The binder covers a patch of phytanoyl-CoA dioxygenase from Alteromonadales made of several helical segments and their neighbouring loops, where aromatic and aliphatic side chains lie among polar ones. The binder itself is a helical miniprotein of 63 residues. All structures and binding outcomes here are computed, not measured.

Target sequence: MTLDQGYSENGYCLVKQFIHGAELIALREIALRCHASWITTNQAFYRTGAVNAAYLTNGEHINEVDRLTLFKLIASKQLQLQIQKVFDHPPAFMNTQLFFNPNNKKQKNYWHRDSQYHLNIEQQERALQGADVVHFRIALNDEPGIEVVPKSHKNWDTEEELSVRMQTNRRVNSDELSSGKLIPLHAGDLLIFSANMIHRGVYGLDRLSLDILLCDAVPELLEFAQEDCLPQPEVSKYLPHPEVFELTRKLKNNH

Starting binder: SRKKIAREIRSFVYGHGNFSIEEVEQVLKNLEEARSEFVEGEYKWLKEKAEKYLEVLKELEEE

A model of the two together, with the target as the first chain:
């Protein structure tokens, strides 16, 4: 099964051992440093239940050497090969995120579509037919994984799914979904999935994932991208595949 | 507009950033004013998250 067929049909695909050995260890160490730095200045979010940190490459929680290593990964030939399997046109870079366990070990995960963070229900449904945003999530440690609803990147919610996501009909967003499928992740695995999918992270073990968000290169999606997260042009020209960053810079109306 | 306010509230509650007590109190006020833009369960979730964040901010001031 090619990656294109699996992603197109189900909304996700798993690449086992995408990164391994010394490269995996180096990325894990970068992520641990970023996480430690983020916690010191984000206590309110962490204690409130945050399980991710966004915009890692803006320099706030990452030194220049580590930041360059992340740019090399994002622009790598290895990632480009995976990008070509899910995008039929060159994508733009949106974000780099870190995912980790909640501060409170009893915290429950919750089912969501990423679009609900800024769209109402009617807009969310229309978004399924629009431009794509794709997670390239690399597990840096073994973790329980991610639960998804297969095919939900193109198919609107069932009654159960909507009731759980929106907490109606006496459902809560931490309920199990009969349509849910767990995808376990081992250190070095890459999970590629559409941000349109109904999904939730599963907390446990030493959960630590690096997440690269790429999107169809359309202006409205790049509102979520920040120019200070991009490599400077003089750094960009030495990267193997800098196009993801160049498209973002071109499409943003920044000065 | 009420739709723009609702979008901003969703982005605040689901998003990231450091906010002051005053900013979170304003979010809660705006949430009440734009309540009709939310499904009941969504409204409850957003309100609970913002209230929890406010509680944590107040605890952090005491530390």
């Amino acid at each position: 099964m090619t990656l294109d067929q699996g992603y197109s049909e189900n909304g996700y695909c798993l690449v086992k051992q995408f990164i391994h050995g010394a490269e995996l260890i180096a990325l894990r160490e970068i992520a641990l440093r970023c996480h430690a730095s983020w916690i010191t200045t984000n206590q309110a979010f962490y204690r409130t239940g945050a399980v991710n940190a966004a915009y890692l490459t803006n320099g706030e929680h990452i030194n220049e050497v580590d930041r360059l290593t992340l740019f090399k990964l994002i622009a790598s030939k290895q990632l480009q090969l995976q990008i070509q399997k899910v995008f039929d046109h060159p994508p733009a870079f949106m974000n780099t995120q870190l995912f980790f366990n909640p501060n409170n070990k009893k915290q429950k995960n919750y089912w969501h579509r990423d679009s609900q963070y800024h769209l109402n229900i009617e807009q969310q449904e229309r978004a399924l037919q629009g431009a794509d945003v794709v997670h390239f999530r690399i597990a840096l440690n073994d973790e329980p994984g991610i639960e998804v609803v297969p095919k939900s990147h193109k198919n609107w919610d069932t009654e159960e799914e909507l009731s759980v996501r929106m907490q109606t009909n006496r459902r809560v967003n931490s309920d199990e979904l009969s349509s849910g499928k767990l995808i376990p992740l081992h250190a070095g695995d890459l999970l590629i999935f559409s941000a349109n999918m109904i999904h939730r992270g599963v907390y446990g073990l030493d959960r630590l994932s690096l997440d690269i968000l790429l999107c169809d290169a359309v202006p409205e999606l790049l509102e979520f991208a920040q120019e200070d997260c991009l490599p400077q042009p003089e750094v960009s020209k030495y990267l193997p595949h800098p196009e993801v960053f160049e498209l973002t810079r071109k499409l943003k109306n920044n000065h | 507009s009420r739709k723009k306010i609702a979008r901003e509230i969703r982005s605040f509650v689901y998003g990231h950033g450091n906010f002051s007590i005053e900013e979170v109190e304003q979010v809660l006020k705006n949430l009440e004013e734009a309540r009709s833009e939310f499904v009941e369960g969504e409204y409850k979730w957003l309100k609970e998250k913002a209230e929890k964040y406010l509680e944590v901010l107040k605890e952090l001031e005491e530390e």

Each round changes the parent, the best design up to that point.

## Round 1: Tyr14Phe and Leu60Val

Binder Tyr14, in helix 1, rests on target Gln116 and Tyr117; Leu60, in helix 3, meets target Gln43 and Ala44. The variant's predicted grip neither tightens nor loosens, so the parent stays. Phe14 keeps Tyr117, and Val60 touches target Ala44 and Arg47, suggesting that the hydroxyl and the longer aliphatic chain are dispensable.

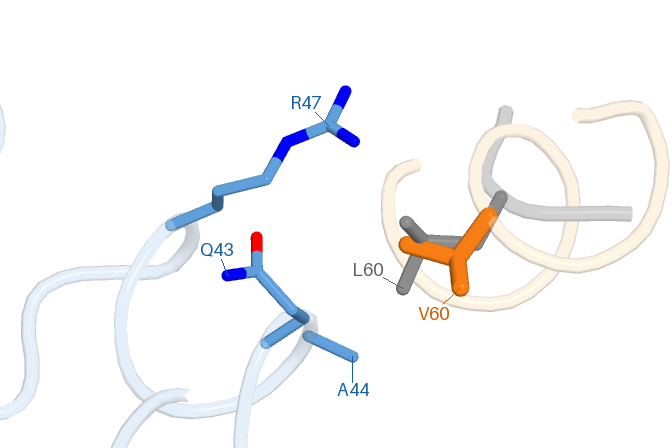
Leu60Val beside target Gln43, Ala44 and Arg47, with the old side chain gray, the new one orange and target residues blue. In every panel, a dashed line is a polar contact in that particular model; the text follows the consensus of the predictions, so the two can differ.

## Round 2: Ser11Asp and Val39Thr

Binder Ser11, in helix 1, shares a backbone hydrogen bond with target Tyr117; loop residue Val39 grazes target Ile121, Met166 and Thr168. The variant shows poorer predicted binding and is dropped. Thr39 bonds to Met166's backbone, but the binder shifts and Asp11 loses the Tyr117 bond, perhaps because a carboxylate is costly to bury there.

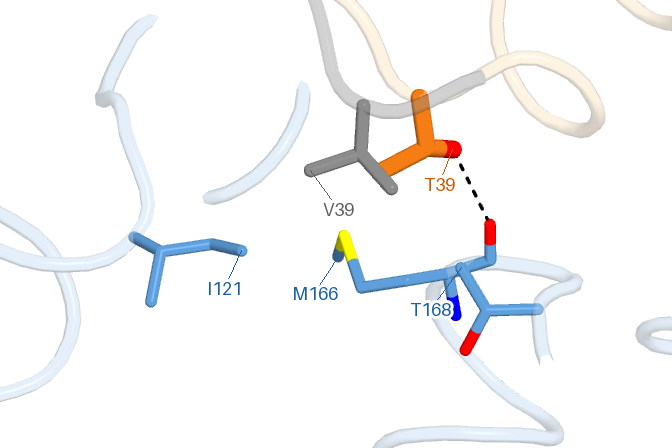
Val39Thr with target Ile121, Met166 and Thr168.

## Round 3: Asn18Tyr and Glu63Gln

Binder loop residue Asn18 hydrogen-bonds to the backbone of target Thr41, and terminal Glu63 forms a salt bridge with target Arg47. Introduced together, these changes are a predicted setback. Neither new residue keeps a stable contact, and the binder shifts. Losing either polar link could be responsible.

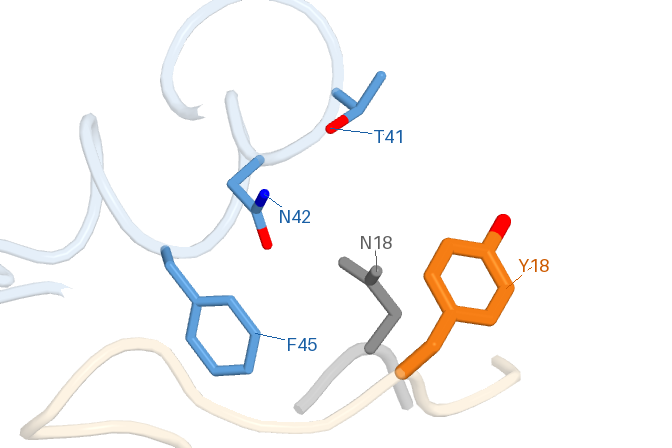
Asn18Tyr with target Thr41, Asn42 and Phe45.

## Round 4: Arg7Gln and Asn18Thr

Binder Arg7, in helix 1, touches target His118 and pairs with Glu223; Asn18 bonds to target Thr41. The computed affinity about equals that of the parent, which stays. Gln7 retains His118, but both polar links disappear, so neither seems essential.

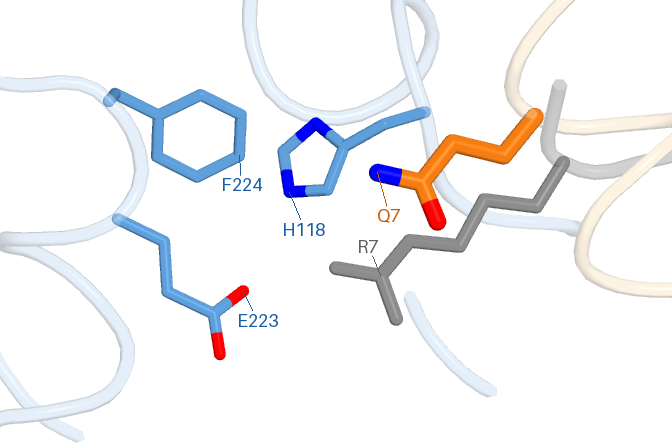
Arg7Gln with target His118, Glu223 and Phe224.

## Round 5: Gly17Leu and Tyr53Trp

Binder loop residue Gly17 brushes target Phe45, while Tyr53, in helix 3, lies against target Ala44, Phe45 and Thr48. Once both changes are made, the binder is expected to grip far more loosely. Trp53 keeps only Thr48, and Leu17 gains nothing. The larger ring may fit badly, or the loop may need glycine's flexibility.

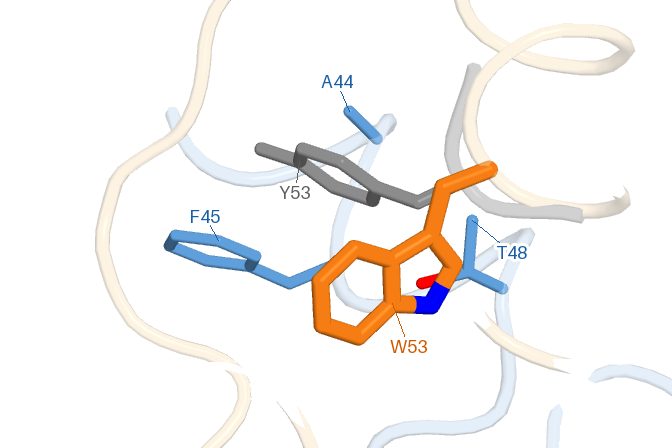
Tyr53Trp with target Ala44, Phe45 and Thr48.

## Round 6: Tyr14Ile and Gly41Leu

Binder Tyr14 contacts target Gln116 and Tyr117; Gly41, in helix 3, skims target Met166 and Gln167. Against the parent, the variant is modelled as far weaker. Leu41 reaches Gln116 and Met166, but Ile14 disengages and helix 1 sheds other contacts. Added bulk at position 41 may lever the binder out of place.

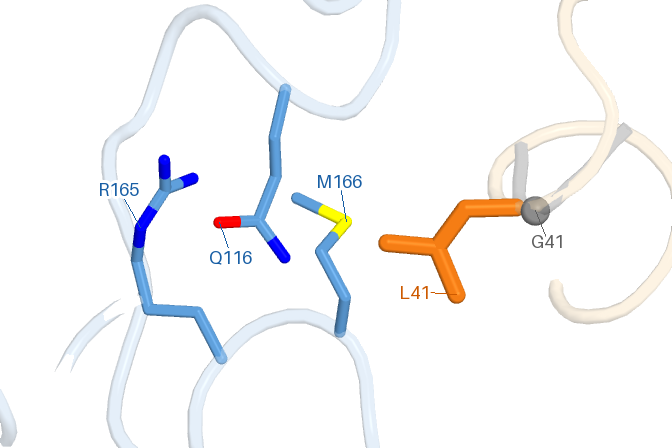
Gly41Leu with target Gln116, Arg165 and Met166, the old binder laid onto the new pose.

## Round 7: Gly41His and Glu63Met

Binder Gly41 sits near target Met166 and Gln167, and Glu63 pairs with target Arg47. The predicted grip loosens sharply. The binder docks differently, with His41 bonding to target Glu223 and the Arg47 salt bridge gone. Crowding at position 41 is again plausible.

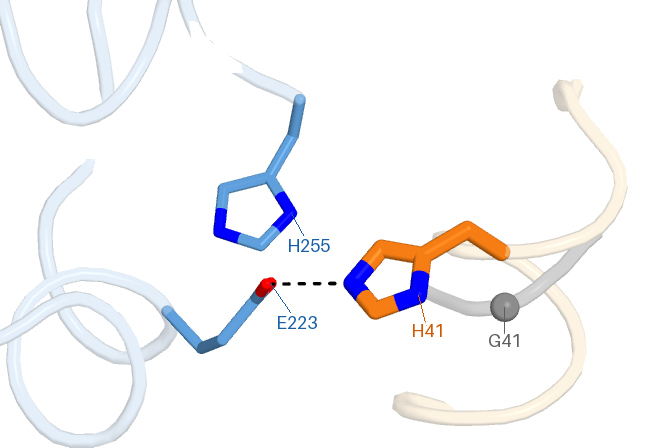
Gly41His with target Glu223 and His255, the old binder laid onto the new pose.

## Round 8: Tyr14Gln and Leu46Tyr

Binder Tyr14 leans on target Gln116 and Tyr117, whereas Leu46, in helix 3, has no lasting target contact. The variant shows better predicted binding and becomes the parent. Tyr46 now meets Tyr117, and Gln14 just reaches target Asn52. The binder shifts, bringing its Arg10 onto Tyr117 and its Arg2 to the backbone of target Leu119. The new ring may take over the old one's role from a better angle.

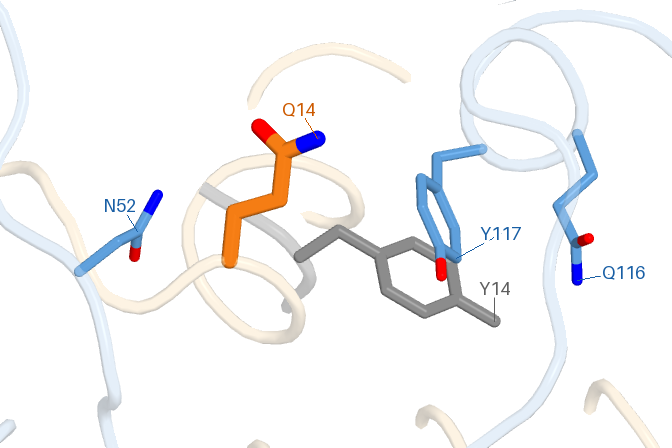
Tyr14Gln with target Asn52, Gln116 and Tyr117.

## Round 9: Gly15Ser and Val39Phe

Binder loop residue Gly15 lightly touches target Trp38, Phe45, Ala50 and Asn52; Val39 now rests on target Met166. In this binder, the pair is a predicted setback. Ser15 only grazes Phe45. Phe39 adds target Ile121 and Thr168, but binder Arg2, Val13 and Phe19 lose contacts, possibly the price of accommodating the ring.

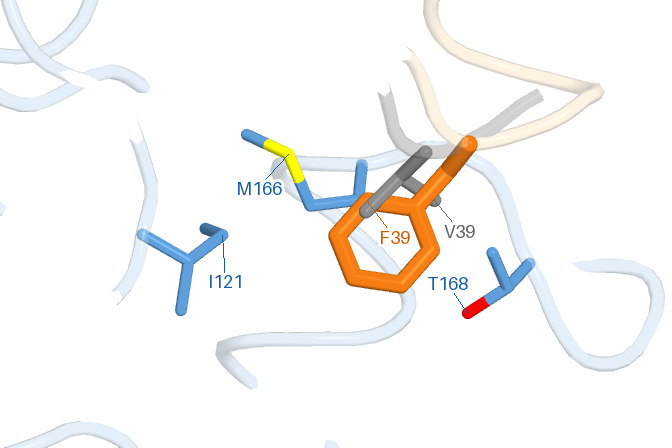
Val39Phe with target Ile121, Met166 and Thr168.

## Round 10: Ala6Phe and Gly41His

Binder Ala6, in helix 1, touches target His118, and Gly41's backbone now bonds to target Gln167. The computed affinity trails the parent's by a wide margin. No reliable binding arrangement emerges, so contacts cannot explain the loss, though either ring might clash.

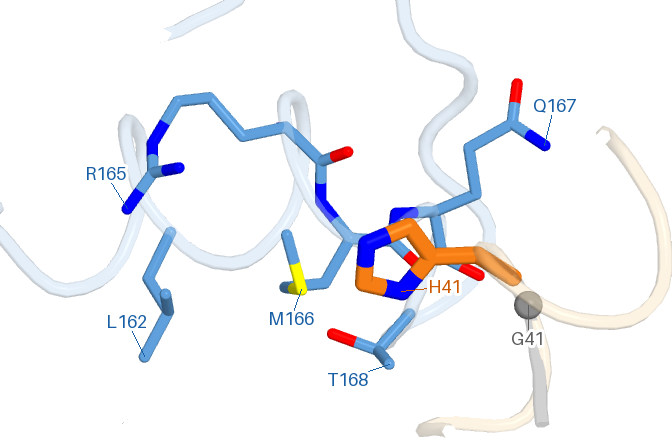
Gly41His with target Met166, Gln167 and Thr168, the variant laid onto the parent's pose.

## Round 11: Val39Phe and Lys52Ala

Binder Val39 contacts target Met166; Lys52, in helix 3, contacts target Thr48. With both changed, the binder is expected to hold more loosely than the parent. Ala52 keeps Thr48 and Phe39 again spreads its contacts, while binder Arg2, Val13 and Glu42 each lose one. Phe39 is the common suspect with round 9, though it is not tested alone.

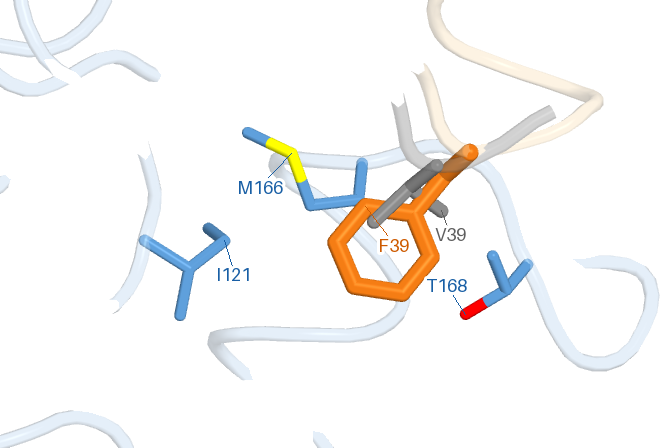
Val39Phe beside target Ile121, Met166 and Thr168.

## Round 12: Ala6Asp and Lys52Ile

Binder Ala6 sits against target His118, and Lys52 against target Thr48. Compared with the parent, predicted binding is weaker. Ile52 keeps Thr48, but Asp6 scarcely reaches His118 and binder Arg2 loses its bond to target Leu119. The added charge may unsettle helix 1.

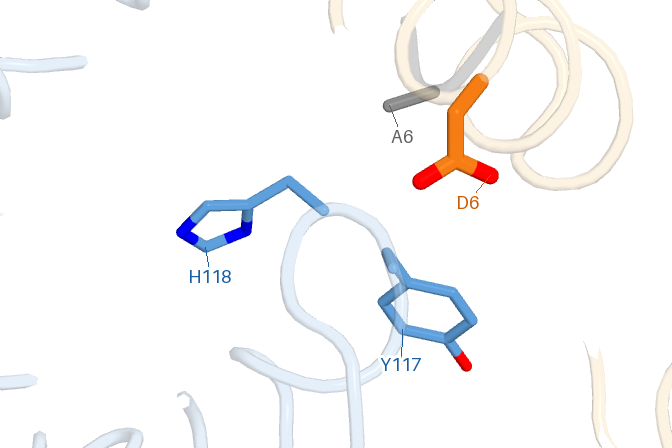
Ala6Asp with target Tyr117 and His118.

## Round 13: Phe12Met and Gly41Ala

Binder Phe12, in helix 1, brushes target Phe45; Gly41 bonds to target Gln167. The modelled grip loosens greatly, and the binder cannot be placed reliably. Given the other Gly41 variants, even a methyl group may be too much, although Met12 could contribute.

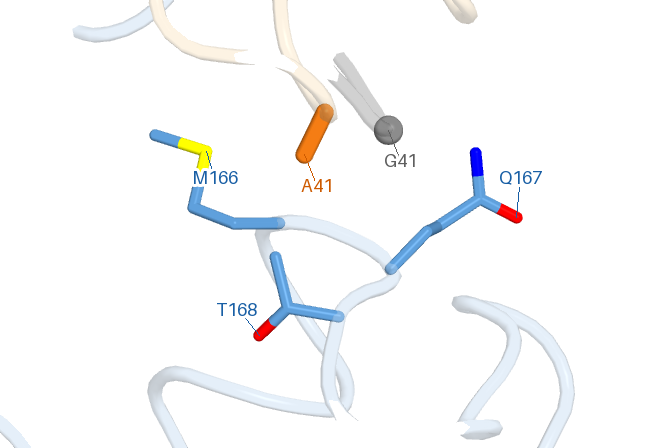
Gly41Ala with target Met166, Gln167 and Thr168.

## Round 14: Phe12Leu and Gly15Ser

Binder Phe12 and Gly15 both make glancing contact with target Phe45. The variant shows better computed binding and becomes the parent. Leu12 remains peripheral, but Ser15 settles against Phe45, and binder Gln14's backbone bonds to target Asn52. Serine did not settle this way in round 9, so its benefit may depend on a smaller residue 12 or on keeping Val39.

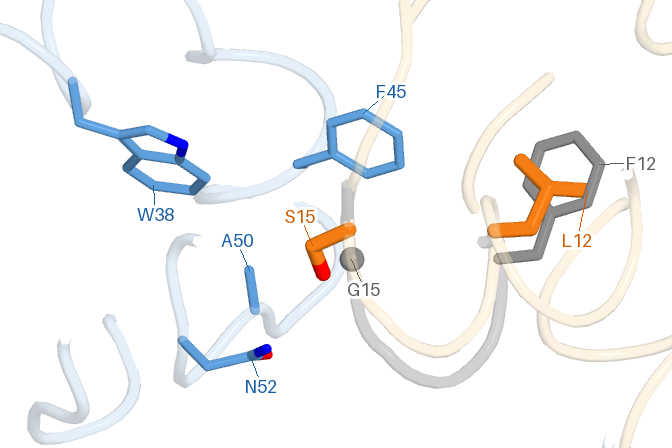
Gly15Ser and Phe12Leu with target Trp38, Phe45, Ala50 and Asn52.

## Round 15: Val13Ile and His16Gln

Binder Val13, in helix 1, touches target Tyr117, and loop residue His16 touches target Tyr55. Introduced here, the changes are neutral for predicted binding, and the parent stays. Ile13 keeps Tyr117 while Gln16 moves to target Ala54, apparently an even trade.

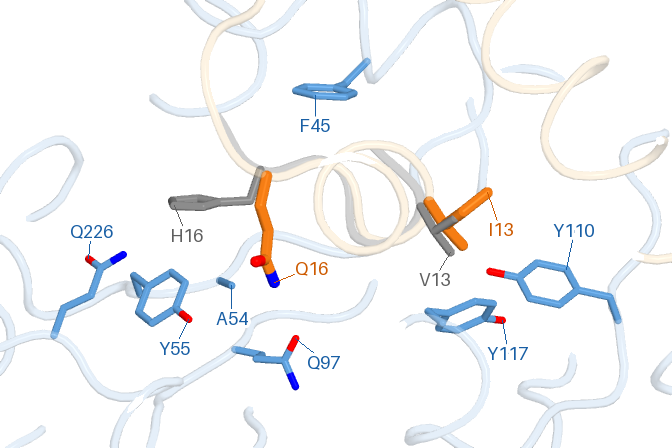
His16Gln and Val13Ile with target Ala54, Tyr55 and Tyr117.

## Round 16: Arg2Ile and Ser15Gly

Binder Arg2, in helix 1, bonds to the backbones of target Gln116 and Leu119 and touches Asn120; Ser15 rests on target Phe45. The predicted affinity falls far behind the parent's. Ile2 disengages, Gly15 hardly meets Phe45, and binder Ala6, Gln14 and Phe19 lose contacts. Both ends of helix 1 probably lose support.

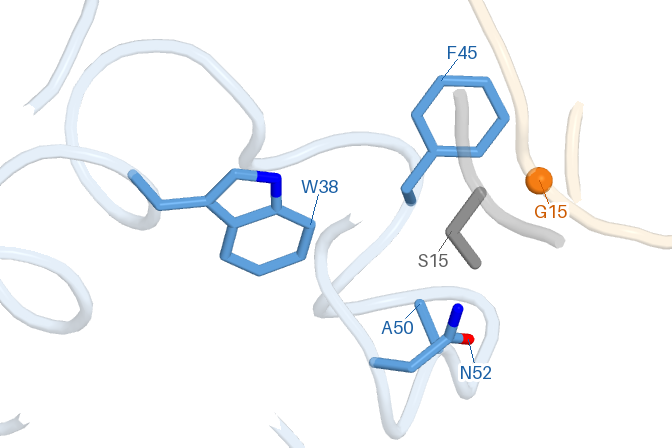
Ser15Gly with target Trp38, Phe45, Ala50 and Asn52.

## What this target favors

The best design, from round 14, carries Phe12Leu, Tyr14Gln, Gly15Ser and Leu46Tyr. It is predicted to bind far better than the start, with a confidently modelled interface.

Final binder: SRKKIAREIRSLVQSHGNFSIEEVEQVLKNLEEARSEFVEGEYKWYKEKAEKYLEVLKELEEE

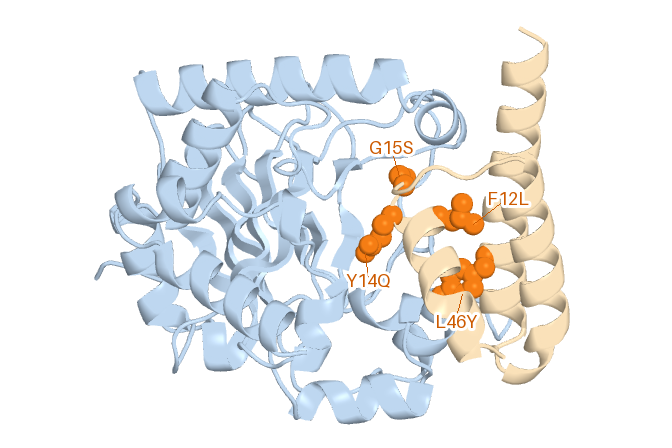
The final complex, with the target pale blue, the binder pale orange and side chains that differ from the start as orange spheres.

Because changes came in pairs, individual preferences are inferences. The predictions favor surrounding target Tyr117 with an aromatic residue at binder position 46, an aliphatic one at 13 and the long chain of Arg10. Nearby, they favor binder Arg2 donating hydrogen bonds to the target backbone and a small, uncharged residue 6 against target His118.

Target Phe45 is best served by binder Ser15, in the company of Leu12, and by the rings of Phe19 and Tyr53. Aliphatic binder residues 56, 57 and 60 cover target Ala44, binder Trp45 meets target Tyr110, and binder Glu42 holds target Met166 through a backbone bond.

Above all, the predictions favor keeping binder Gly41, since every variant replacing it fares far worse. They also argue, less firmly, against replacing Val39 with phenylalanine or threonine, placing aspartate at 6 or 11, or enlarging Tyr53 to tryptophan.